Target, tRNA-(guanine-N1)-methyltransferase (possibly a single domain): MAEFIEAAALAQLRDPGLAPTFPKGLPVLLIKKNGALFALENRCPHLGCPLTLGSLDGDVLTCPCHDWRFDIRSGRFLDAPELGLKIYRTRIAEGKIFVEV

Starting minibinder, 83 residues: SIMERLIREVKALVRALRRVVGKDRRAFEVALRAYKNKLREYYVKAVQLKDSGELTYRQVDRYARRGNRQAREGRRLVRIANQ

Co-folded model of the target and the binder:
């Protein structure tokens, strides 16, 4: 059963910012941008590279290992949308970010 | 191999894009659709073969890097077409 798991303190996530989290041991990347939160699978479908040290340009997240580019809203790989990053729901409560996993 | 066939087809479509960029907008758009579809097929097949155990991680890495080179050229040609 999916449930909301505390993943990070909101104040510790920069805007814009990327932060790795591991709710239930699952690699989830948190992205804060213009006050909005996104949670994506933190494992590139190419070879599993973490996206934590990647770059964010607008809504495009670039993997640091081999430059695969993902839309952060859909999680889709721009060059082959059949591949992508799972999107997770988030919730803020009491200054904390929760991820539904 | 299917991966070698697919990358050859992607490269051929990149050449087609290069021939018409800035010259024939309609021809460019037709070629772009074909190129995008083939590049997509290429990436998907590489991951499928990795998941089935038919390619090693090193082979997948090499094929992805080759596809990435074509993807970068495709983006460059799109930028030119949009000038």
């Amino acid at each position: 059963m999916a449930e909301f798991i505390e993943a990070a303190a909101l104040a510790q996530l920069r805007d814009p910012g990327l932060a790795p989290t591991f709710p239930k041991g699952l690699p989830v990347l948190l992205i804060k941008k213009n006050g909005a939160l996104f949670a994506l699978e933190n494992r590139c479908p190419h070879l599993g590279c973490p996206l934590t040290l990647g770059s964010l340009d607008g809504d495009v997240l670039t993997c640091p290992c081999h430059d695969w580019r993902f839309d952060i809203r859909s999680g889709r790989f721009l060059d082959a949308p059949e591949l992508g990053l799972k999107i997770y729901r988030t919730r803020i409560a009491e200054g904390k970010i929760f991820v539904e996993v | 191999s299917i991966m070698e066939r697919l990358i050859r087809e992607v490269k051929a479509l990149v050449r087609a894009l290069r021939r018409v960029v800035g010259k024939d907008r309609r021809a460019f758009e037709v070629a772009l659709r074909a190129y995008k579809n083939k590049l997509r097929e290429y990436y998907v097949k590489a991951v499928q073969l990795k998941d089935s155990g038919e390619l090693t991680y090193r082979q997948v890495d090499r094929y992805a890097r080759r596809g990435n080179r074509q993807a970068r050229e495709g983006r460059r040609l799109v930028r030119i077409a949009n000038q």

The site on the target consisted of strand residues Trp68 and Arg69 and loop residues Pro45, His46, Leu47, His66, Phe77 and Asp79 through Leu83. The binder faced it with helices 2 and 3. All structures and binding outcomes here were computed, not measured.

Each candidate carried substitutions in the binder and was compared with the reference, the best design up to that point, beginning with the starting sequence.

## Candidate 1

Leu39→Val/Ala64→Val changed a helix 2 residue resting on target Asp79 and a helix 3 residue resting on target His46. Applied to the reference, the pair was predicted to favor binding strongly, and this became the new reference.

Val39 only grazed Asp79, while Val64 lay against target His66 and Trp68. The gain probably came from valine's branched side chain reaching those rings, though neither substitution was tested alone.

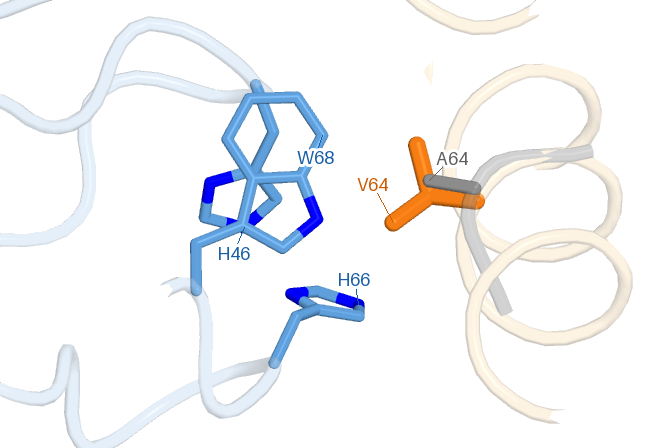
Ala64→Val near target His46, His66 and Trp68, with the old side chain gray, the new one orange and target residues blue. The close-ups each come from a single predicted structure, whose polar contacts are dashed; the text follows the consensus of the predictions, so the two can differ.

## Candidate 2

Ala34→Lys/Val39→Leu altered two helix 2 residues, the first without steady target contact and the second grazing target Asp79. The modelled hold on the target became tighter, and both were carried forward.

Leu39 regained its packing on Asp79, while Lys34 formed no lasting contact. Leucine's longer reach was the likelier explanation.

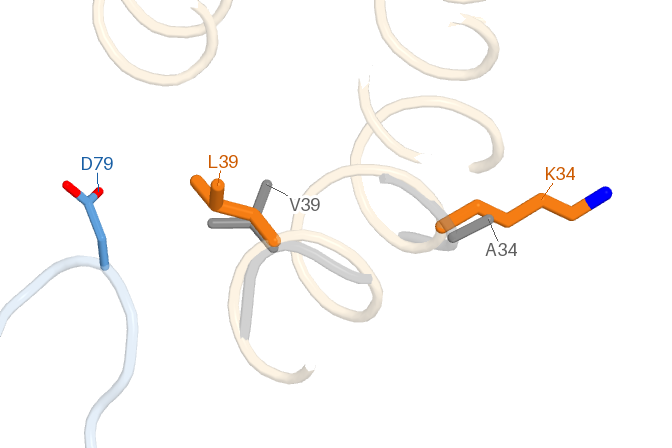
Val39→Leu and Ala34→Lys, shown with target Asp79.

## Candidate 3

Arg40→Leu/Arg75→Tyr replaced two arginines. Arg40 lay on target Ala80 and Pro81 and formed a salt bridge with Glu82. Arg75 bridged to target Asp79 and leaned on the like-charged Arg69. The prediction was much weaker binding.

No reliable pose emerged. Neutral side chains could keep neither salt bridge, a plausible cost on this acidic loop.

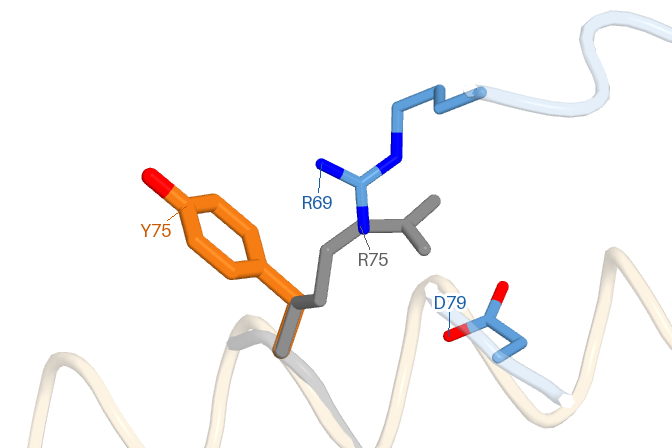
Arg75→Tyr overlaid on the reference pose, near target Arg69 and Asp79.

## Candidate 4

Lys36→Arg/Val47→Ile changed a residue with no steady target contact and one touching target Leu83, both in helix 2. The pair was predicted to be roughly binding-neutral and was not kept.

Ile47 reached target His46 and Trp68 as well as Leu83, and Arg36 found no partner. Binder Lys50, however, lost its hydrogen bond to the backbone of target Pro45, perhaps offsetting the added packing.

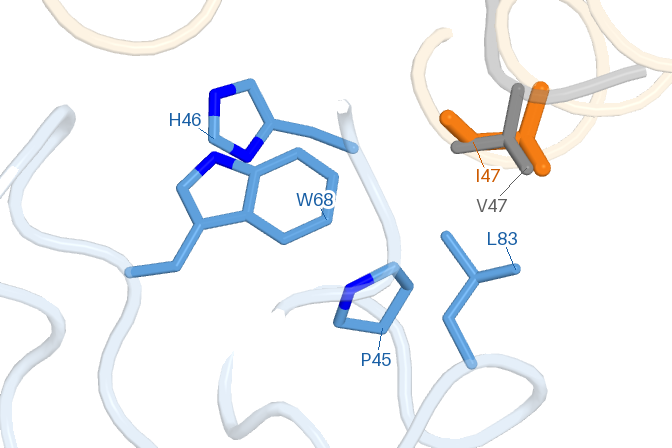
Val47→Ile among target Pro45, His46, Trp68 and Leu83.

## Candidate 5

Arg40→Glu/Tyr57→Ala changed the salt-bridge partner of target Glu82 and a helix 3 ring lying on target Leu47. The modelled hold became far looser.

The binder had no dependable placement. Glutamate probably repelled Glu82, and alanine would have left Leu47 less covered.

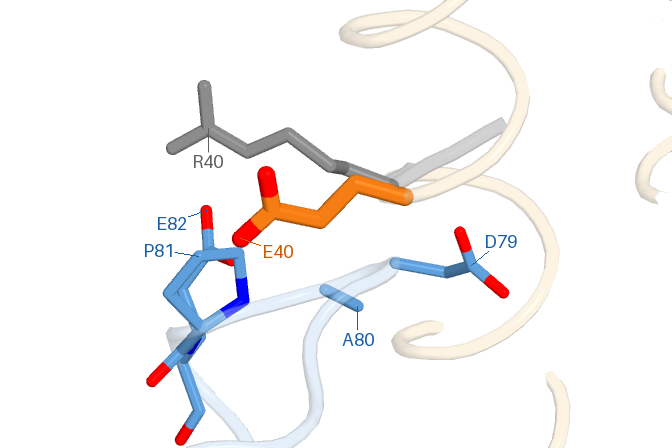
Arg40→Glu overlaid on the reference pose, beside target Asp79, Ala80, Pro81 and Glu82.

## Candidate 6

In Ala46→Leu/Val47→Ile/Gln59→Glu, only Val47 had steadily touched the target, at Leu83. Binding was predicted to strengthen, and all three substitutions entered the reference.

Ile47 contacted target Trp68 and Leu83, while Leu46 and Glu59 had no steady partners. Extra hydrophobic packing may have helped, but candidate 4 also carried Ile47 without a gain, so the contacts did not fully explain the result.

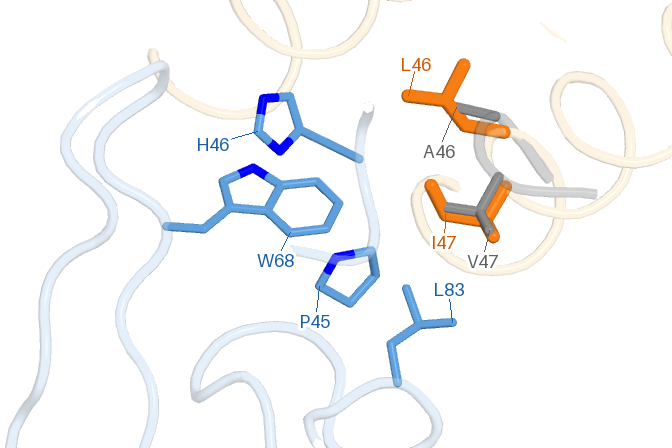
Val47→Ile and Ala46→Leu, with target Pro45, His46, Trp68 and Leu83.

## Candidate 7

Tyr57→Leu/Arg75→Tyr changed the ring on target Leu47 and the arginine beside target Arg69 and Asp79. Applied to the reference, the pair was predicted to disfavor binding heavily.

The model found no trustworthy pose. As in candidate 3, losing the Asp79 salt bridge may have outweighed any relief from repulsion by Arg69.

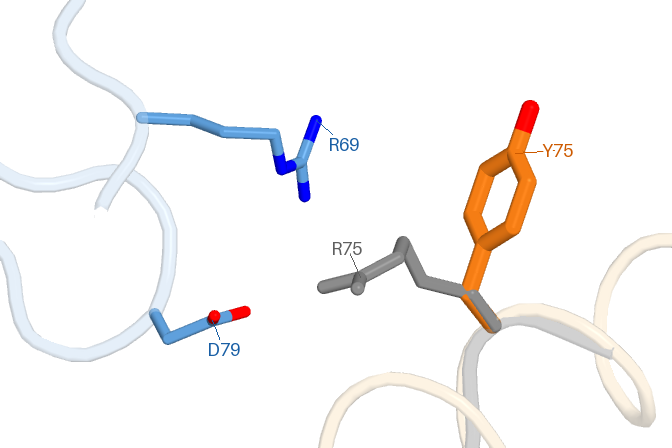
Arg75→Tyr overlaid on the reference pose, with target Arg69 and Asp79.

## Candidate 8

Tyr43→Met/Ala71→Gln/Arg75→Tyr changed three residues around target Asp79. Tyr43 lay against it and against target Trp68, Phe77 and Ala80, Ala71 skimmed it, and Arg75 paired with its charge. The computed hold was much looser.

The pose was uncertain. Flexible methionine may have been a poor replacement for a flat ring, but the recurring Tyr75 could also have been responsible.

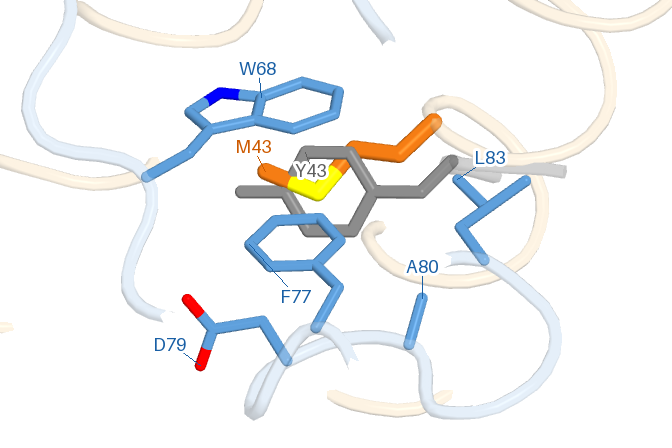
Tyr43→Met among target Trp68, Phe77, Asp79, Ala80 and Leu83.

## Candidate 9

Asp61→Glu/Arg65→Gln/Asn68→Tyr altered the helix 3 residues around target His66. Asp61 hydrogen-bonded to that histidine, Arg65 rested on it, and Asn68 hydrogen-bonded to its backbone and to target Trp68. The prediction was a large loss of binding.

No convincing complex formed in the model. Hydrogen bonds depend on distance and angle, which the longer glutamate and bulky tyrosine probably upset.

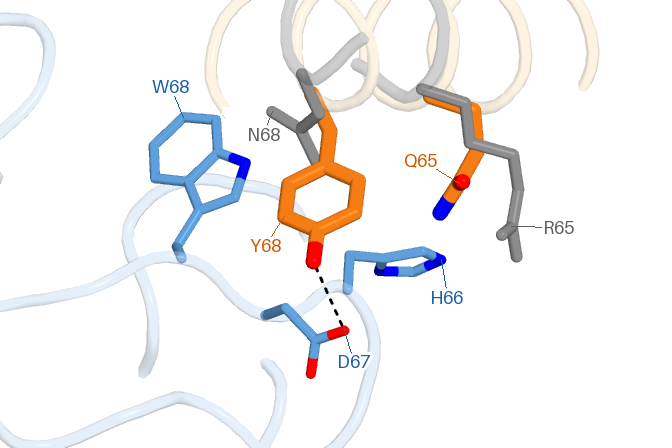
Asn68→Tyr and Arg65→Gln near target His66, Asp67 and Trp68.

## Candidate 10

Val60→Thr/Asn68→Val replaced a residue touching target Leu47 and the amide bonded to target His66 and Trp68. Applied to the reference, it was expected to disfavor binding strongly.

The binder's position was unresolved. Valine's side chain could not supply the amide's hydrogen bonds, and threonine added a hydroxyl at a hydrophobic contact. Either could have hurt.

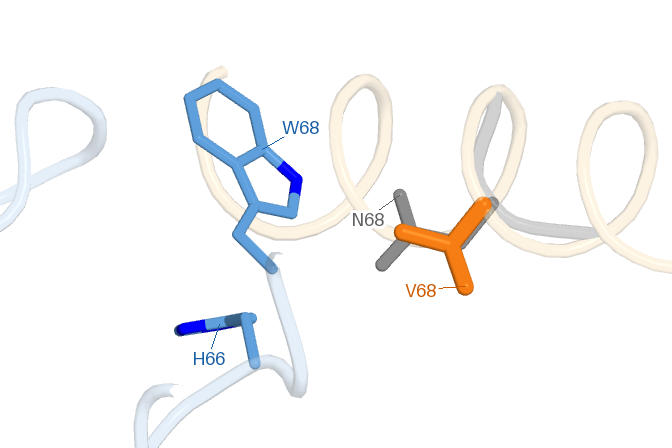
Asn68→Val overlaid on the reference pose, beside target His66 and Trp68.

## Candidate 11

Ile47→Trp/Asp61→Tyr/Ala71→Arg enlarged residues that met target Trp68 and Leu83, His66, and the edge of Asp79, respectively. This left the predicted hold far looser.

No pose could be trusted. Crowding was a plausible cause, along with loss of the carboxylate that bonded to His66.

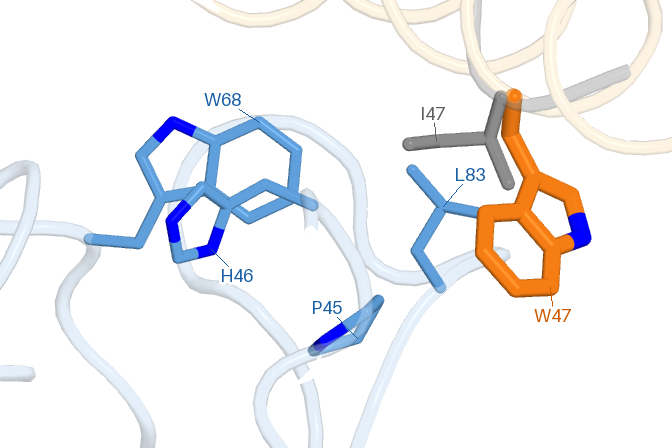
Ile47→Trp overlaid on the reference pose, among target Pro45, His46, Trp68 and Leu83.

## Candidate 12

Leu39→Tyr/Asp61→Asn/Asn68→Ile changed the leucine on target Asp79 and both hydrogen-bond partners of target His66. Binding was predicted to weaken sharply.

The model did not settle on a placement. Isoleucine, like valine before it, lacked the polar group to bond with His66 and Trp68, though added bulk at 39 or lost charge at 61 may also have mattered.

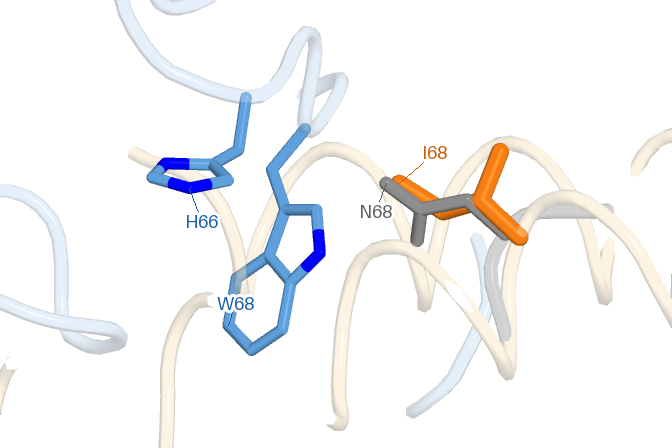
Asn68→Ile overlaid on the reference pose, near target His66 and Trp68.

## Candidate 13

Tyr57→Leu/Val60→Ala shrank both residues covering target Leu47. Applied to the reference, the pair was predicted to disfavor binding.

Leu57 still touched Leu47, but Ala60 no longer did so steadily, suggesting that thinner hydrophobic cover was the cost. Because a pose survived with Leu57, Tyr75 became the likelier cause of the larger loss in candidate 7.

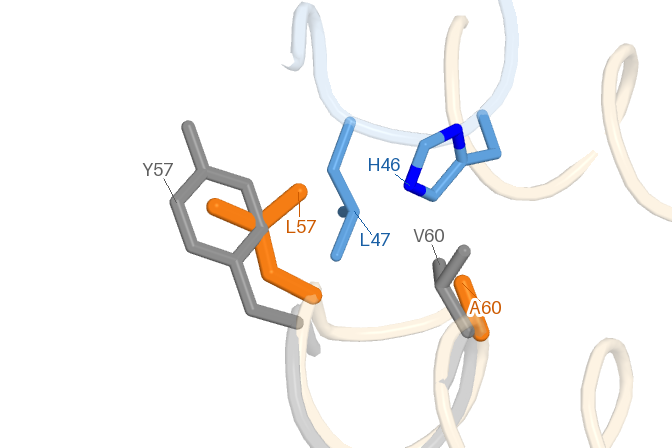
Tyr57→Leu and Val60→Ala beside target His46 and Leu47.

## Candidate 14

Leu39→Met/Val64→Phe changed the residue on target Asp79 and the one against target His66 and Trp68. The modelled hold loosened greatly.

No reliable pose remained. A phenyl ring was probably too large for the space valine occupied, although methionine's share was unknown.

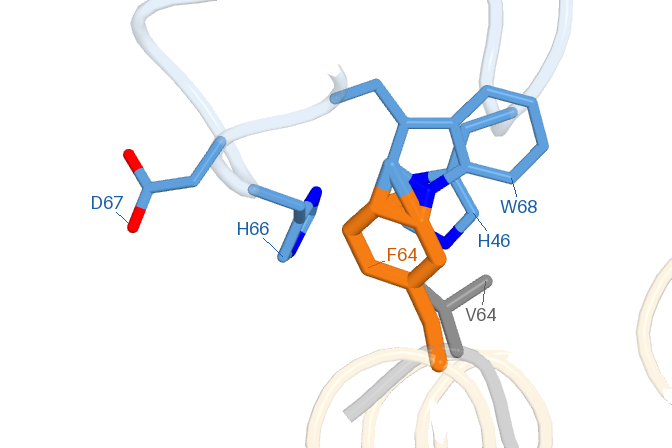
Val64→Phe among target His46, His66, Asp67 and Trp68.

## Candidate 15

Arg40→Gly/Tyr43→Phe/Asn68→Val changed the partner of target Glu82, the ring against target Trp68 and Phe77, and the amide bonded to target His66 and Trp68. The prediction was far weaker binding.

The complex was poorly defined. Removing both a salt bridge and the amide's hydrogen bonds could have sufficed, so the result said little about phenylalanine at 43.

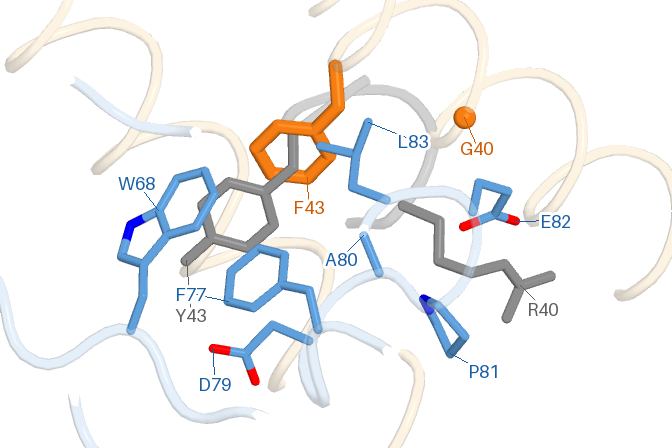
Tyr43→Phe and Arg40→Gly, with target Trp68, Phe77 and Asp79 through Leu83.

## Candidate 16

Tyr43→Glu/Val64→Ser replaced two residues that both lay against target Trp68. Applied to the reference, it was computed to disfavor binding severely.

No credible pose was found. Both polar replacements probably packed poorly on the target's rings, and Glu43 would have put a negative charge near target Asp79.

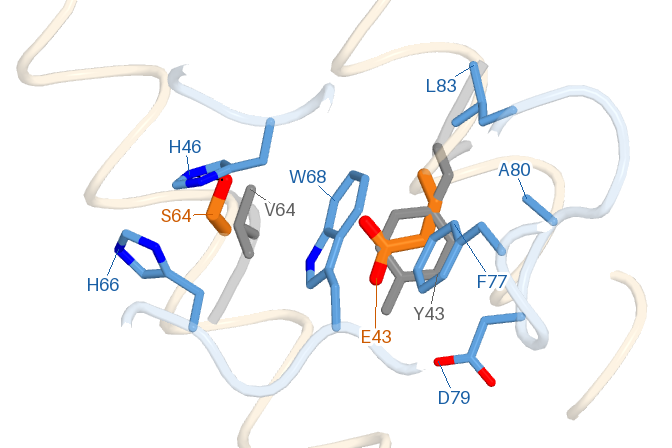
Tyr43→Glu and Val64→Ser, with target His46, His66, Trp68, Phe77 and Asp79.

## Candidate 17

Tyr43→Pro/Arg65→Gln changed the ring spanning target Trp68, Phe77, Asp79 and Ala80, and the arginine resting on target His66. The expected hold was much looser.

The binder could not be placed with confidence. Besides giving up the aromatic surface, proline lacked a backbone NH and may have distorted helix 2.

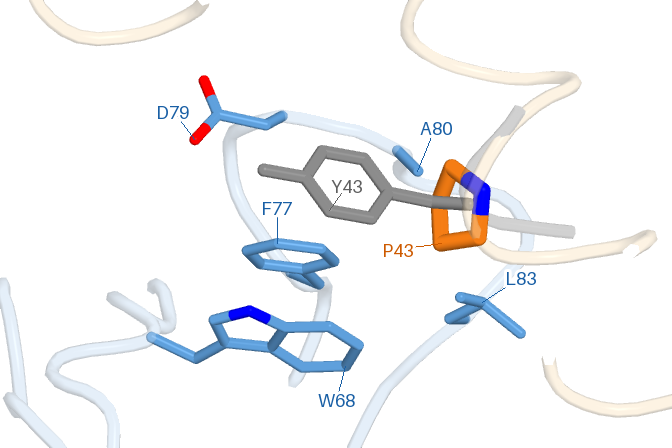
Tyr43→Pro overlaid on the reference pose, near target Trp68, Phe77, Asp79, Ala80 and Leu83.

## Candidate 18

Tyr43→Ala/Asp61→Glu/Val64→Ile shortened the residue against target Trp68 and Phe77 and lengthened two that touched target His66. Binding was predicted to fall steeply.

The pose was again unreliable. Alanine probably left a gap where the ring had been, so the two subtler substitutions could not be judged.

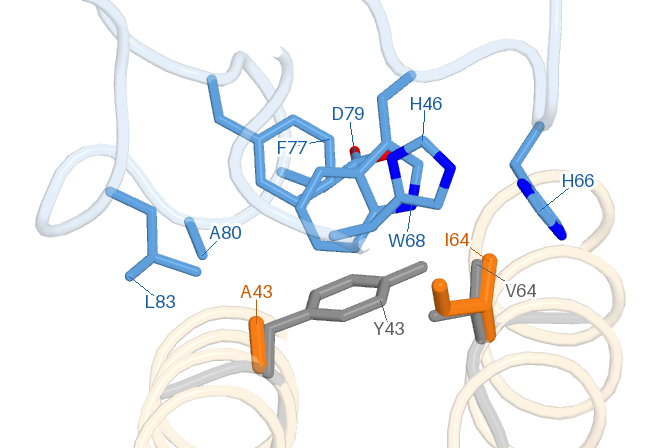
Tyr43→Ala and Val64→Ile overlaid on the reference pose, with target His46, His66, Trp68, Phe77 and Asp79.

## Candidate 19

Ile47→Val/Asn68→Asp changed the residue touching target Trp68 and Leu83 and the amide bonded to target His66 and Trp68. Applied to the reference, the pair was predicted to disfavor binding strongly.

Val47 touched only Leu83. Asp68 kept the hydrogen bond to Trp68 but lost the one to the His66 backbone, probably because a carboxylate cannot donate as an amide does. Earlier references had tolerated Val47, which made Asp68 the likelier cause.

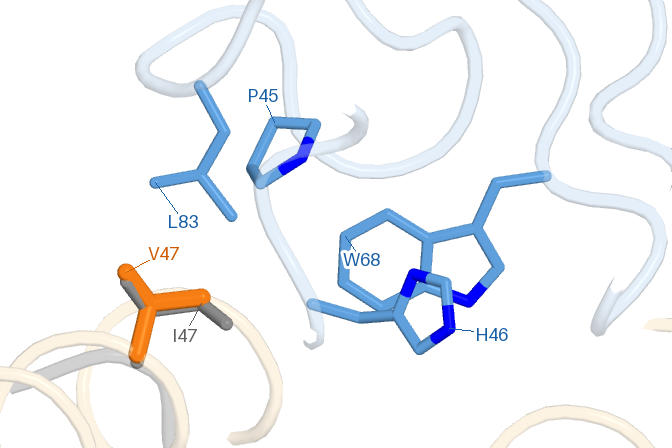
Ile47→Val near target Pro45, His46, Trp68 and Leu83.

## Best design and target preferences

Candidate 6 was the best overall: SIMERLIREVKALVRALRRVVGKDRRAFEVALRKYKNKLREYYVKLIQLKDSGELTYREVDRYVRRGNRQAREGRRLVRIANQ

It differed from the start by Ala34→Lys/Ala46→Leu/Val47→Ile/Gln59→Glu/Ala64→Val. Its interface was confidently modelled, and its predicted binding was far stronger than that of the start.

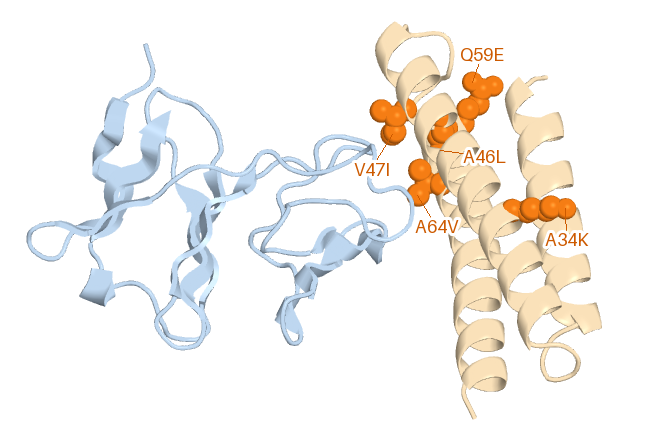
The whole final complex, with the target pale blue, the binder pale orange and side chains that differ from the start as orange spheres.

The predictions favored medium-sized hydrophobic side chains at the interface: Val64 against target His66 and Trp68, Leu39 on target Asp79 and, less certainly, Ile47 against target Trp68 and Leu83. They also favored keeping the aromatic Tyr43 against target Trp68 and Phe77, and Tyr57 and Val60 over target Leu47.

Among polar residues, the predictions favored Arg40 and Arg75 opposite target Glu82 and Asp79, Asp61 and Arg65 at target His66, and the Asn68 amide bridging the His66 backbone and target Trp68. Every candidate that replaced one of these, or Tyr43, was predicted to bind far worse, though always with other substitutions present.

On that evidence, the changes to avoid were removing positive charge opposite the acidic loop, losing the amide at binder position 68 or the tyrosine at 43, thinning the cover on target Leu47, and putting large rings at binder positions 47 or 64.